User: An aspartate sits among greasy side chains at this site on Neobacillus carbon monoxide dehydrogenase. How does a two-helix minibinder meet it?

Target: MKMDYHHTIHLPRKLVWKWIKDEKVLQNAINGCKIFTKTSEDVYYCEWDLQFGPIKDVFRLEIEIIQEKMPSFYRLQVNGKGNLGDIQAVIDVFLRDQQGTTKIHLQADPVLTGTLAIVGQRVVNGGADKAITNFVERLEKEIKKAIFQARRGINKRS

Starting binder: SAAALIMLVVMLVIGSFYAEAVVEAAEEKGFSEEEKEKKREEAYEQISKMAMSFMKKMLKEEEEN

The predicted pose of the binder on its target:
């Protein structure tokens, strides 16, 4: 089952990287994540308490960076286990700077079990793309707001 | 390191599986297409809010460090 998504952030890659590259993540920085630890140099472990409507699950993730060409490419090995099913995937993330915009290209071919496998076609056919689109739109707004506020860093209300 | 990027990708992808699982549960209970679509939109909004909350928190930590 193949995932292949392309998105555009209408901001230069340099600015996008300024806002997403911070890797000094504290354990309680992620909502619903009870544990987020670096188990080795390139390996991360996370336990997610997930609650979406009537669905409650604890999803346990191991994520390894198996290849990296900063800032344009990351290859991730993801292994996740939960009550609704398991996920195993290699995810490739490409970032390119093109004419003052940021092009994001995400590729994956996940192996799924259980309920996750049952819904996988809807995720591939639109769900993941929708989630990324929604996030990109919010991210653009927040970056543009931060740039505007930095220009007014003299405190506009004083 | 790419910790923030890793978690964003994970949140968006994994979250979408759970969002569609909400829709699957609604279909099994016989909800209409309009009701299922409302539940889908609520779930994807939750994913987006979780990811943005993470990003805002990461931005605060960077400024303090």
């Amino acid at each position: 089952m193949k995932m292949d998504y392309h998105h555009t952030i209408h901001l230069p890659r340099k600015l996008v990287w300024k806002w997403i590259k911070d890797e000094k993540v504290l354990q309680n920085a992620i909502n619903g994540c009870k544990i987020f630890t670096k188990t080795s140099e390139d390996v991360y472990y996370c336990e997610w308490d997930l609650q979406f409507g009537p669905i409650k699950d604890v999803f346990r993730l191991e994520i390894e960076i198996i290849q990296e060409k900063m800032p344009s490419f990351y290859r991730l090995q993801v292994n996740g286990k939960g009550n609704l099913g398991d996920i195993q995937a290699v995810i490739d993330v490409f970032l390119r700077d093109q004419q003052g915009t940021t092009k994001i290209h995400l590729q994956a071919d996940p192996v799924l079990t259980g309920t996750l496998a049952i819904v996988g076609q809807r995720v591939v056919n639109g769900g993941a793309d929708k989630a990324i689109t929604n996030f990109v739109e919010r991210l653009e707004k927040e970056i543009k707001k931060a740039i505007f506020q930095a220009r007014r860093g003299i405190n506009k209300r004083s | 390191s790419a910790a923030a990027l890793i978690m964003l990708v994970v949140m968006l992808v994994i979250g979408s599986f759970y969002a569609e699982a909400v829709v699957e549960a609604a279909e099994e209970k016989g909800f209409s297409e309009e009701e299922k679509e409302k539940k889908r939109e609520e779930a994807y909004e939750q994913i987006s809010k979780m990811a943005m909350s993470f990003m805002k928190k990461m931005l605060k930590e960077e400024e303090e460090n």

Reply: Binder Y18 hydrogen-bonds to that aspartate, target D57, from a mostly nonpolar first helix. All structures and binding outcomes here are computed, not measured. Below, edited residues are the binder's, and the residues they touch are the target's.

User: What about I6->F, I14->A, S16->G and E62->G? I6 touches target Y44, I63, I65 and L76; I14 touches W48, F59 and I87; S16 meets V123; E62 lies near D22.

Reply: Predicted binding is much weaker, with no reliable pose. Crowding at 6, a cavity at 14 or a glycine-loosened helix could each contribute.

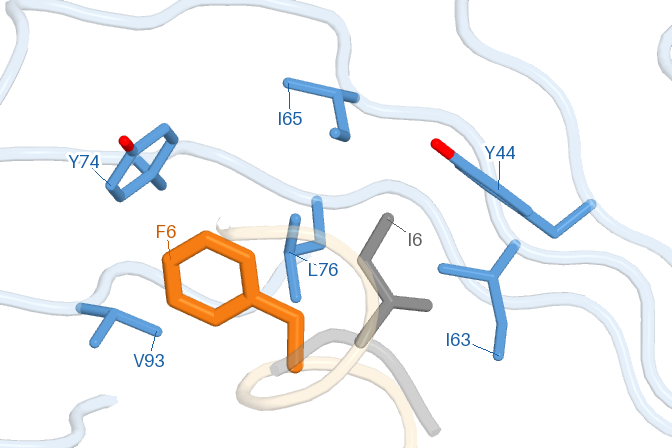
I6->F near target Y44, I63 and L76, with old side chains gray, new ones orange and target residues blue. Only one of the repeated predictions is pictured each time, with dashes for its possible hydrogen bonds; the text goes by what most predictions agree on, which may be fewer bonds.

User: And L12->V, S16->I and F54->V? L12 rests on target A131, I132 and F135, S16 on V123, and F54 on A29 and I30.

Reply: The modelled interaction gets weaker. I16 adds A128 and I132, but V12 keeps only F135 and V54 only A29. The shorter side chains probably lose useful packing.

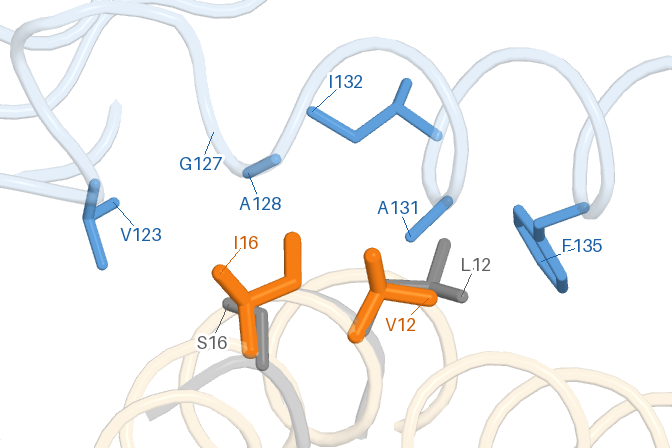
S16->I and L12->V near target V123, I132 and F135.

User: Suppose S16->Y comes with M58->F, where methionine touches target D22 and V25?

Reply: This variant is a far poorer predicted binder and has no trustworthy placement. Either ring may be too bulky.

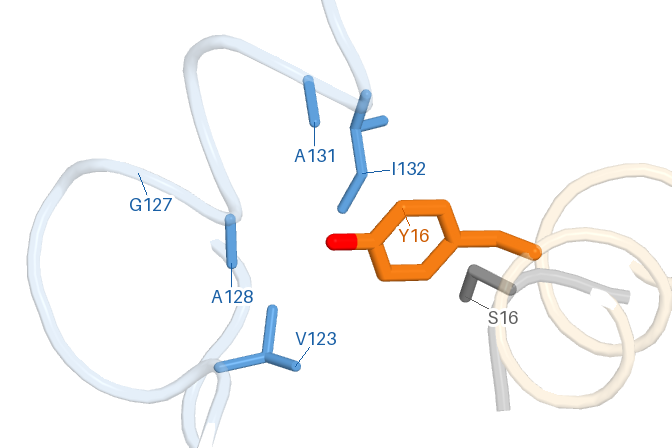
S16->Y near target V123, A128 and I132.

User: What of M58->R, at that same spot, with E62->Q, whose glutamate lies near target D22?

Reply: Predicted binding is stronger, making this the running best. R58 keeps both contacts, while Q62 grazes K18. Removing a negative charge and adding a positive one plausibly suits acidic D22.

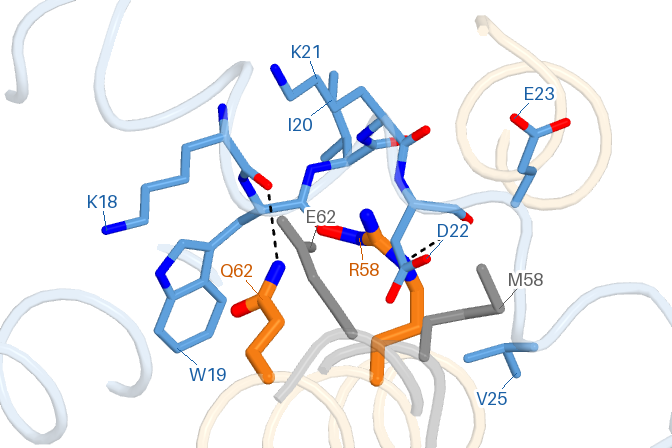
M58->R and E62->Q near target K18, D22 and V25.

User: How about A2->L, L5->Y and Y18->F? A2 and L5 touch target Y74, while Y18 bonds to D57 amid L50, F52, I55 and F59.

Reply: The modelled interaction gets much weaker. L2 and Y5 gain contacts, and F18 keeps most of its packing but loses the hydrogen bond. Leaving D57 unpartnered may be costly, though that edit isn't isolated.

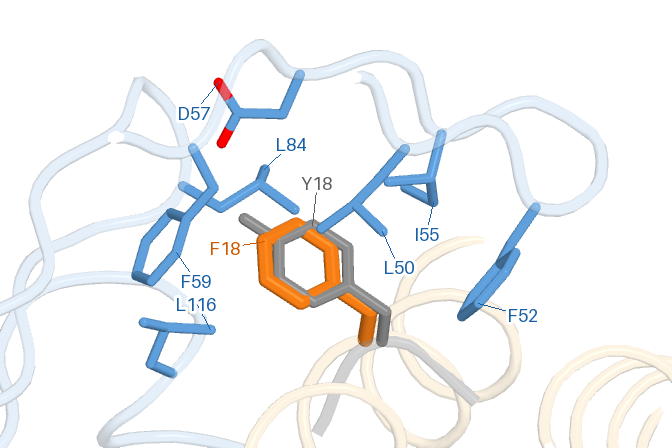
Y18->F near target F52, D57 and F59.

User: And L12->K with S16->Y? L12 lies against target A131, I132 and F135, and S16 now against A128.

Reply: It is expected to be a far weaker binder, and no dependable pose emerges. Lysine would bring charge into a greasy patch, and tyrosine may again lack room.

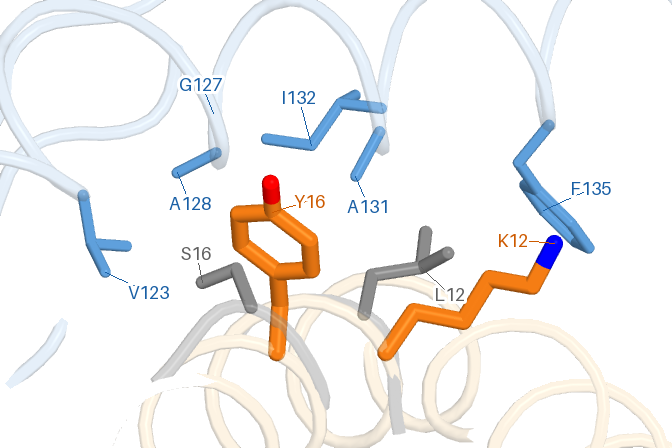
S16->Y and L12->K near target A128, I132 and F135.

User: What do L59->I and E63->L do? L59 touches target W19, and E63 has no lasting partner.

Reply: Predicted binding is about the same, so neither is kept. I59 adds E142 and L63 reaches A146, but these contacts may be too peripheral to matter.

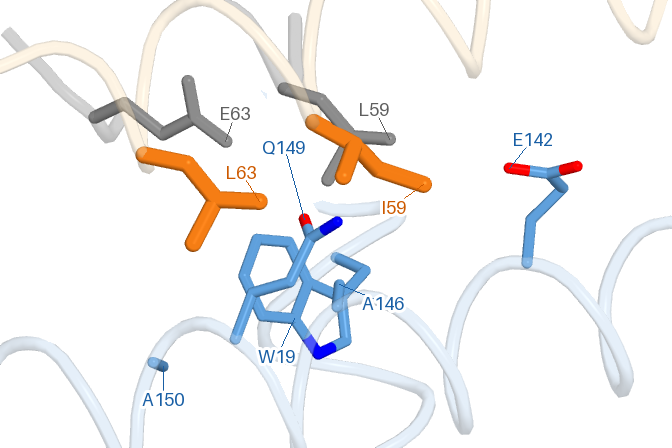
L59->I and E63->L near target W19, E142 and A146.

User: Take A21->R, Y44->F and R58->Y. A21 skims target I55 and V119, binder Y44 covers G127, K130 and A131, and R58 meets D22 and V25.

Reply: This is a much poorer predicted binder. R21 leans on I55, F44 keeps its partners, and Y58 adds K18 and W19. Binder E20 loses its backbone hydrogen bond with target R122, but the contacts don't single out a cause.

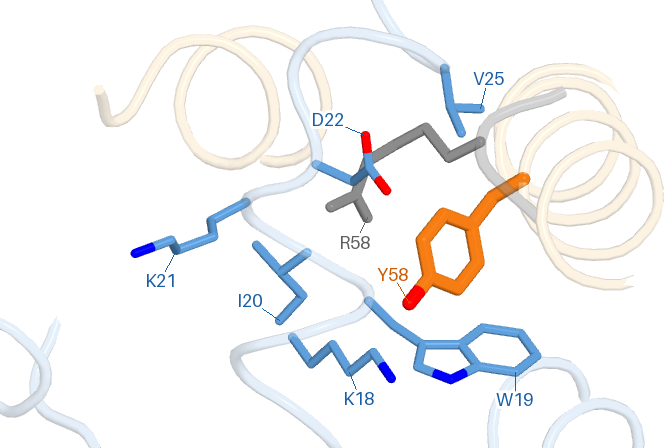
R58->Y near target K18, W19 and D22.

User: What about A2->L, beside target Y74, with K60->E, where lysine has no regular contact?

Reply: Predicted binding is weaker. L2 adds I65 and E68, and E60 finds no partner. Charge reversal might matter, but the contacts leave the drop unexplained.

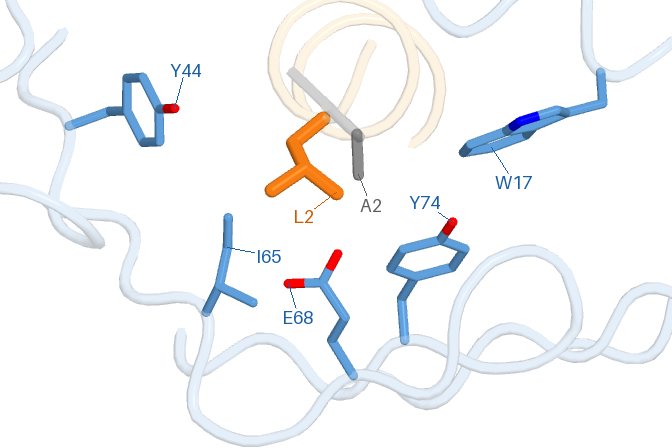
A2->L near target I65, E68 and Y74.

User: And the same A2->L with F54->L, whose ring now touches target V25?

Reply: The modelled interaction is essentially unchanged. L2 moves to target Y44, making a backbone hydrogen bond, and to I65, while L54 meets A29. Contacts seem to be traded without net benefit.

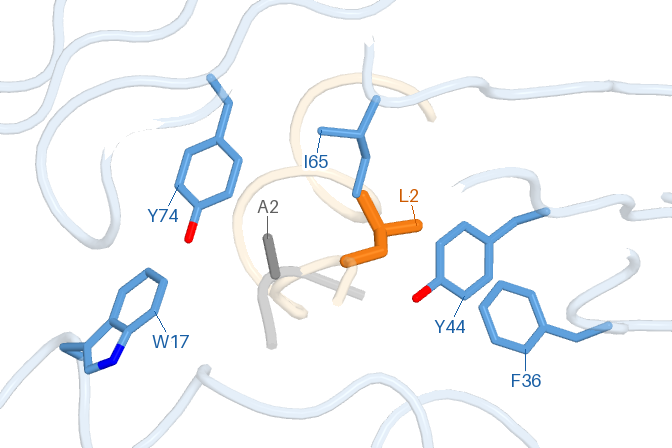
A2->L near target Y44, I65 and Y74.

User: Consider M11->F, I47->V, S48->E and R58->M. M11 touches target W48, I47 touches F52, S48 hydrogen-bonds to R138, and R58 meets D22 and V25.

Reply: This variant is a better predicted binder and becomes the running best. The pose shifts, and F11 nestles among I30, C33, I35, C46, W48 and L61. V47 keeps F52, E48 only brushes N134, and M58 moves to I20. Filling the pocket at 11 is a plausible cause, though four edits share the result.

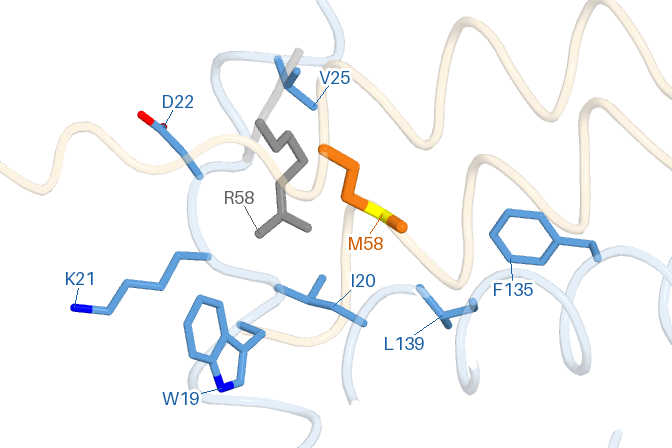
R58->M near target I20, D22 and V25.

User: What happens with F11->M, F17->N and K57->Q? F11 fills that pocket, F17 contacts target I87, L112, L116, G120 and V123, and K57 bonds to the N28 backbone.

Reply: Predicted binding is far weaker, and the pose moves. Q57 keeps its bond, but M11 retains only W48 and N17 hardly touches anything. Losing both rings probably leaves two nonpolar pockets underfilled.

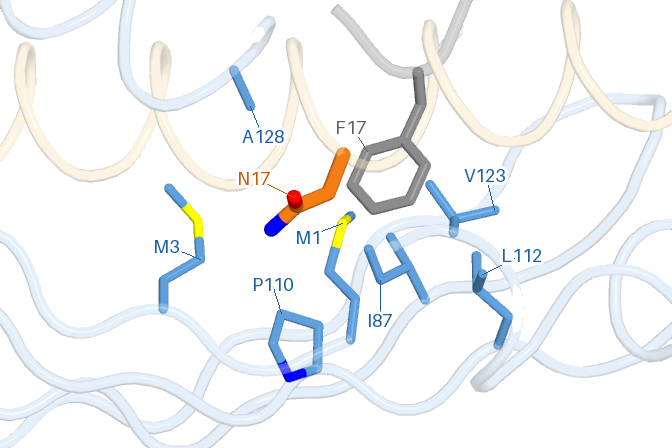
F17->N near target I87, L112 and V123.

User: How do A2->L, A4->P and E48->D fare? A2 now touches target W17 and Y74, A4 grazes L26, and E48 grazes N134.

Reply: The modelled interaction gets stronger, and all three enter the running best. L2 adds V16, L95 and a backbone hydrogen bond with Y74. P4 rests on I20 and E23, while D48 still grazes N134. Proline often suits a helix's start, and given leucine's mixed earlier showing, any benefit at 2 likely depends on its surroundings.

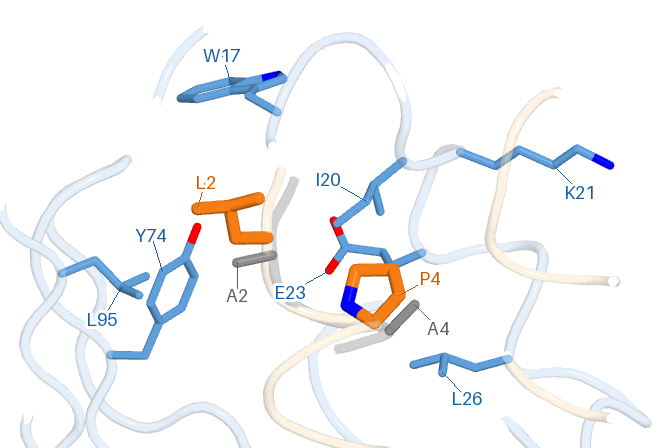
A2->L and A4->P near target W17, I20 and Y74.

User: And L2->Q, F11->Y and F54->L? L2 and F11 occupy the pockets just described, and F54 covers target L26, A29 and I30.

Reply: It is expected to be a much weaker binder. Q2 nearly loses contact, Y11 gives up C33 and L61, and L54 keeps its partners. Polar groups probably suit these pockets badly.

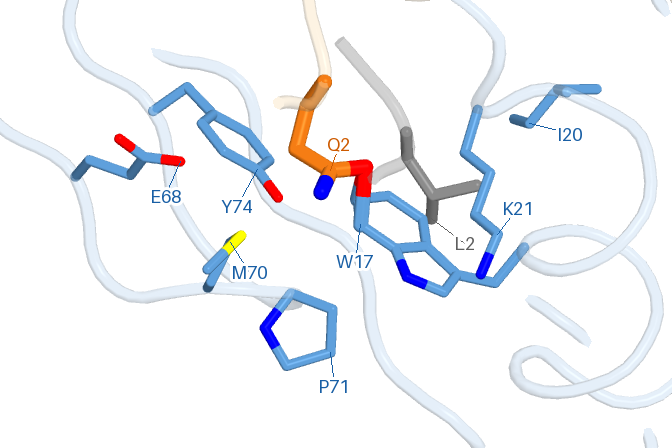
L2->Q near target W17, K21 and Y74.

User: What of L8->G, E24->V and K60->I? L8 touches target F135, E24 forms a salt bridge with R122, and K60 now hydrogen-bonds to the K18 and W19 backbones.

Reply: Predicted binding is much weaker. G8 scarcely reaches F135, V24 touches R122 without the charge pairing, and I60 disengages. Each loss could contribute, as could glycine's poor fit in helices.

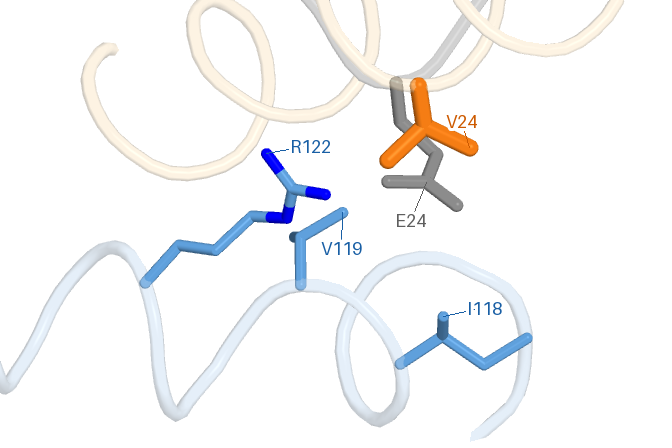
E24->V near target I118, V119 and R122.

User: Suppose P4->T, L5->N, M50->T and M58->I? P4 touches target I20 and E23; L5 touches I20, F135 and L139; M50 meets W48; M58 meets I20 and bonds to the K21 backbone.

Reply: The result is a far poorer predicted binder. T4 and T50 make only glancing contact, N5 keeps just I20, and I58 shifts to V25. Lost nonpolar packing is the likely cost.

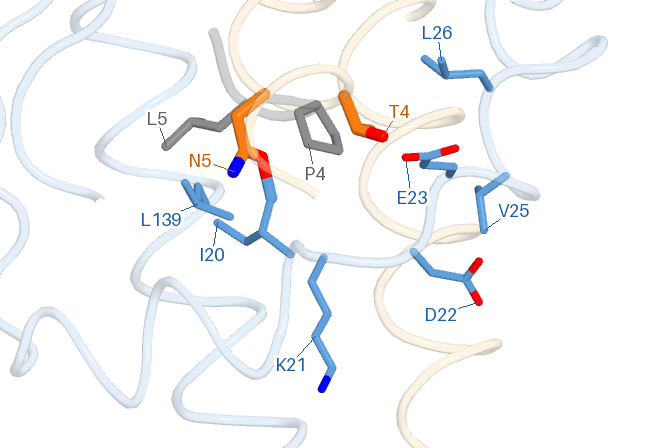
P4->T and L5->N near target I20, E23 and L139.

User: And V10->A with V13->D? V10 sits against target I63 and V78, and V13 against M3 and A128.

Reply: The modelled interaction gets far weaker, with no credible pose. Alanine may leave a gap, and aspartate would likely bury an unpaired charge.

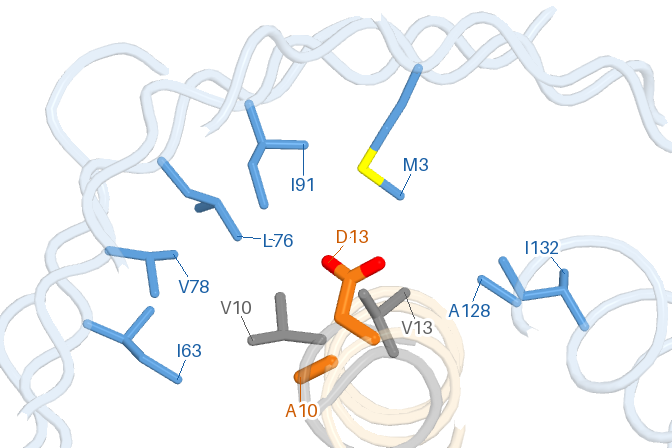
V13->D and V10->A, laid onto the earlier design's pose, near target M3, I63, V78 and A128.

User: Which design comes out best, and what does this target want?

Reply: The best carries A2->L, A4->P, M11->F, I47->V, S48->D and E62->Q, with methionine restored at 58. Its predicted binding is far stronger than the start's, and its interface is modelled with confidence.

Final binder: SLAPLIMLVVFLVIGSFYAEAVVEAAEEKGFSEEEKEKKREEAYEQVDKMAMSFMKKMLKEQEEN

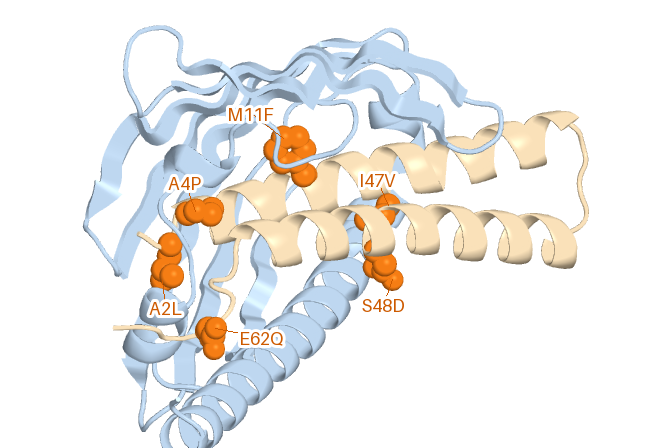
The whole final complex, with the target pale blue, the binder pale orange and side chains that differ from the start as orange spheres.

Reply: Edits came in groups, so individual roles are inferences. The predictions favor a nonpolar first helix, with aliphatic side chains at binder positions 5, 6, 8, 10, 12, 13 and 14. They favor phenylalanine at 11 beside target W48 and at 17 beside target L112, and, in this pose, leucine at 2 with proline at 4. Polar groups do best with partners: binder Y18 with target D57, and binder E20 and E24 with target R122. They disfavor charged or polar residues in the greasy pockets, glycine within the first helix, aromatic rings at 16 or 58, and shrinking the first helix's packed side chains.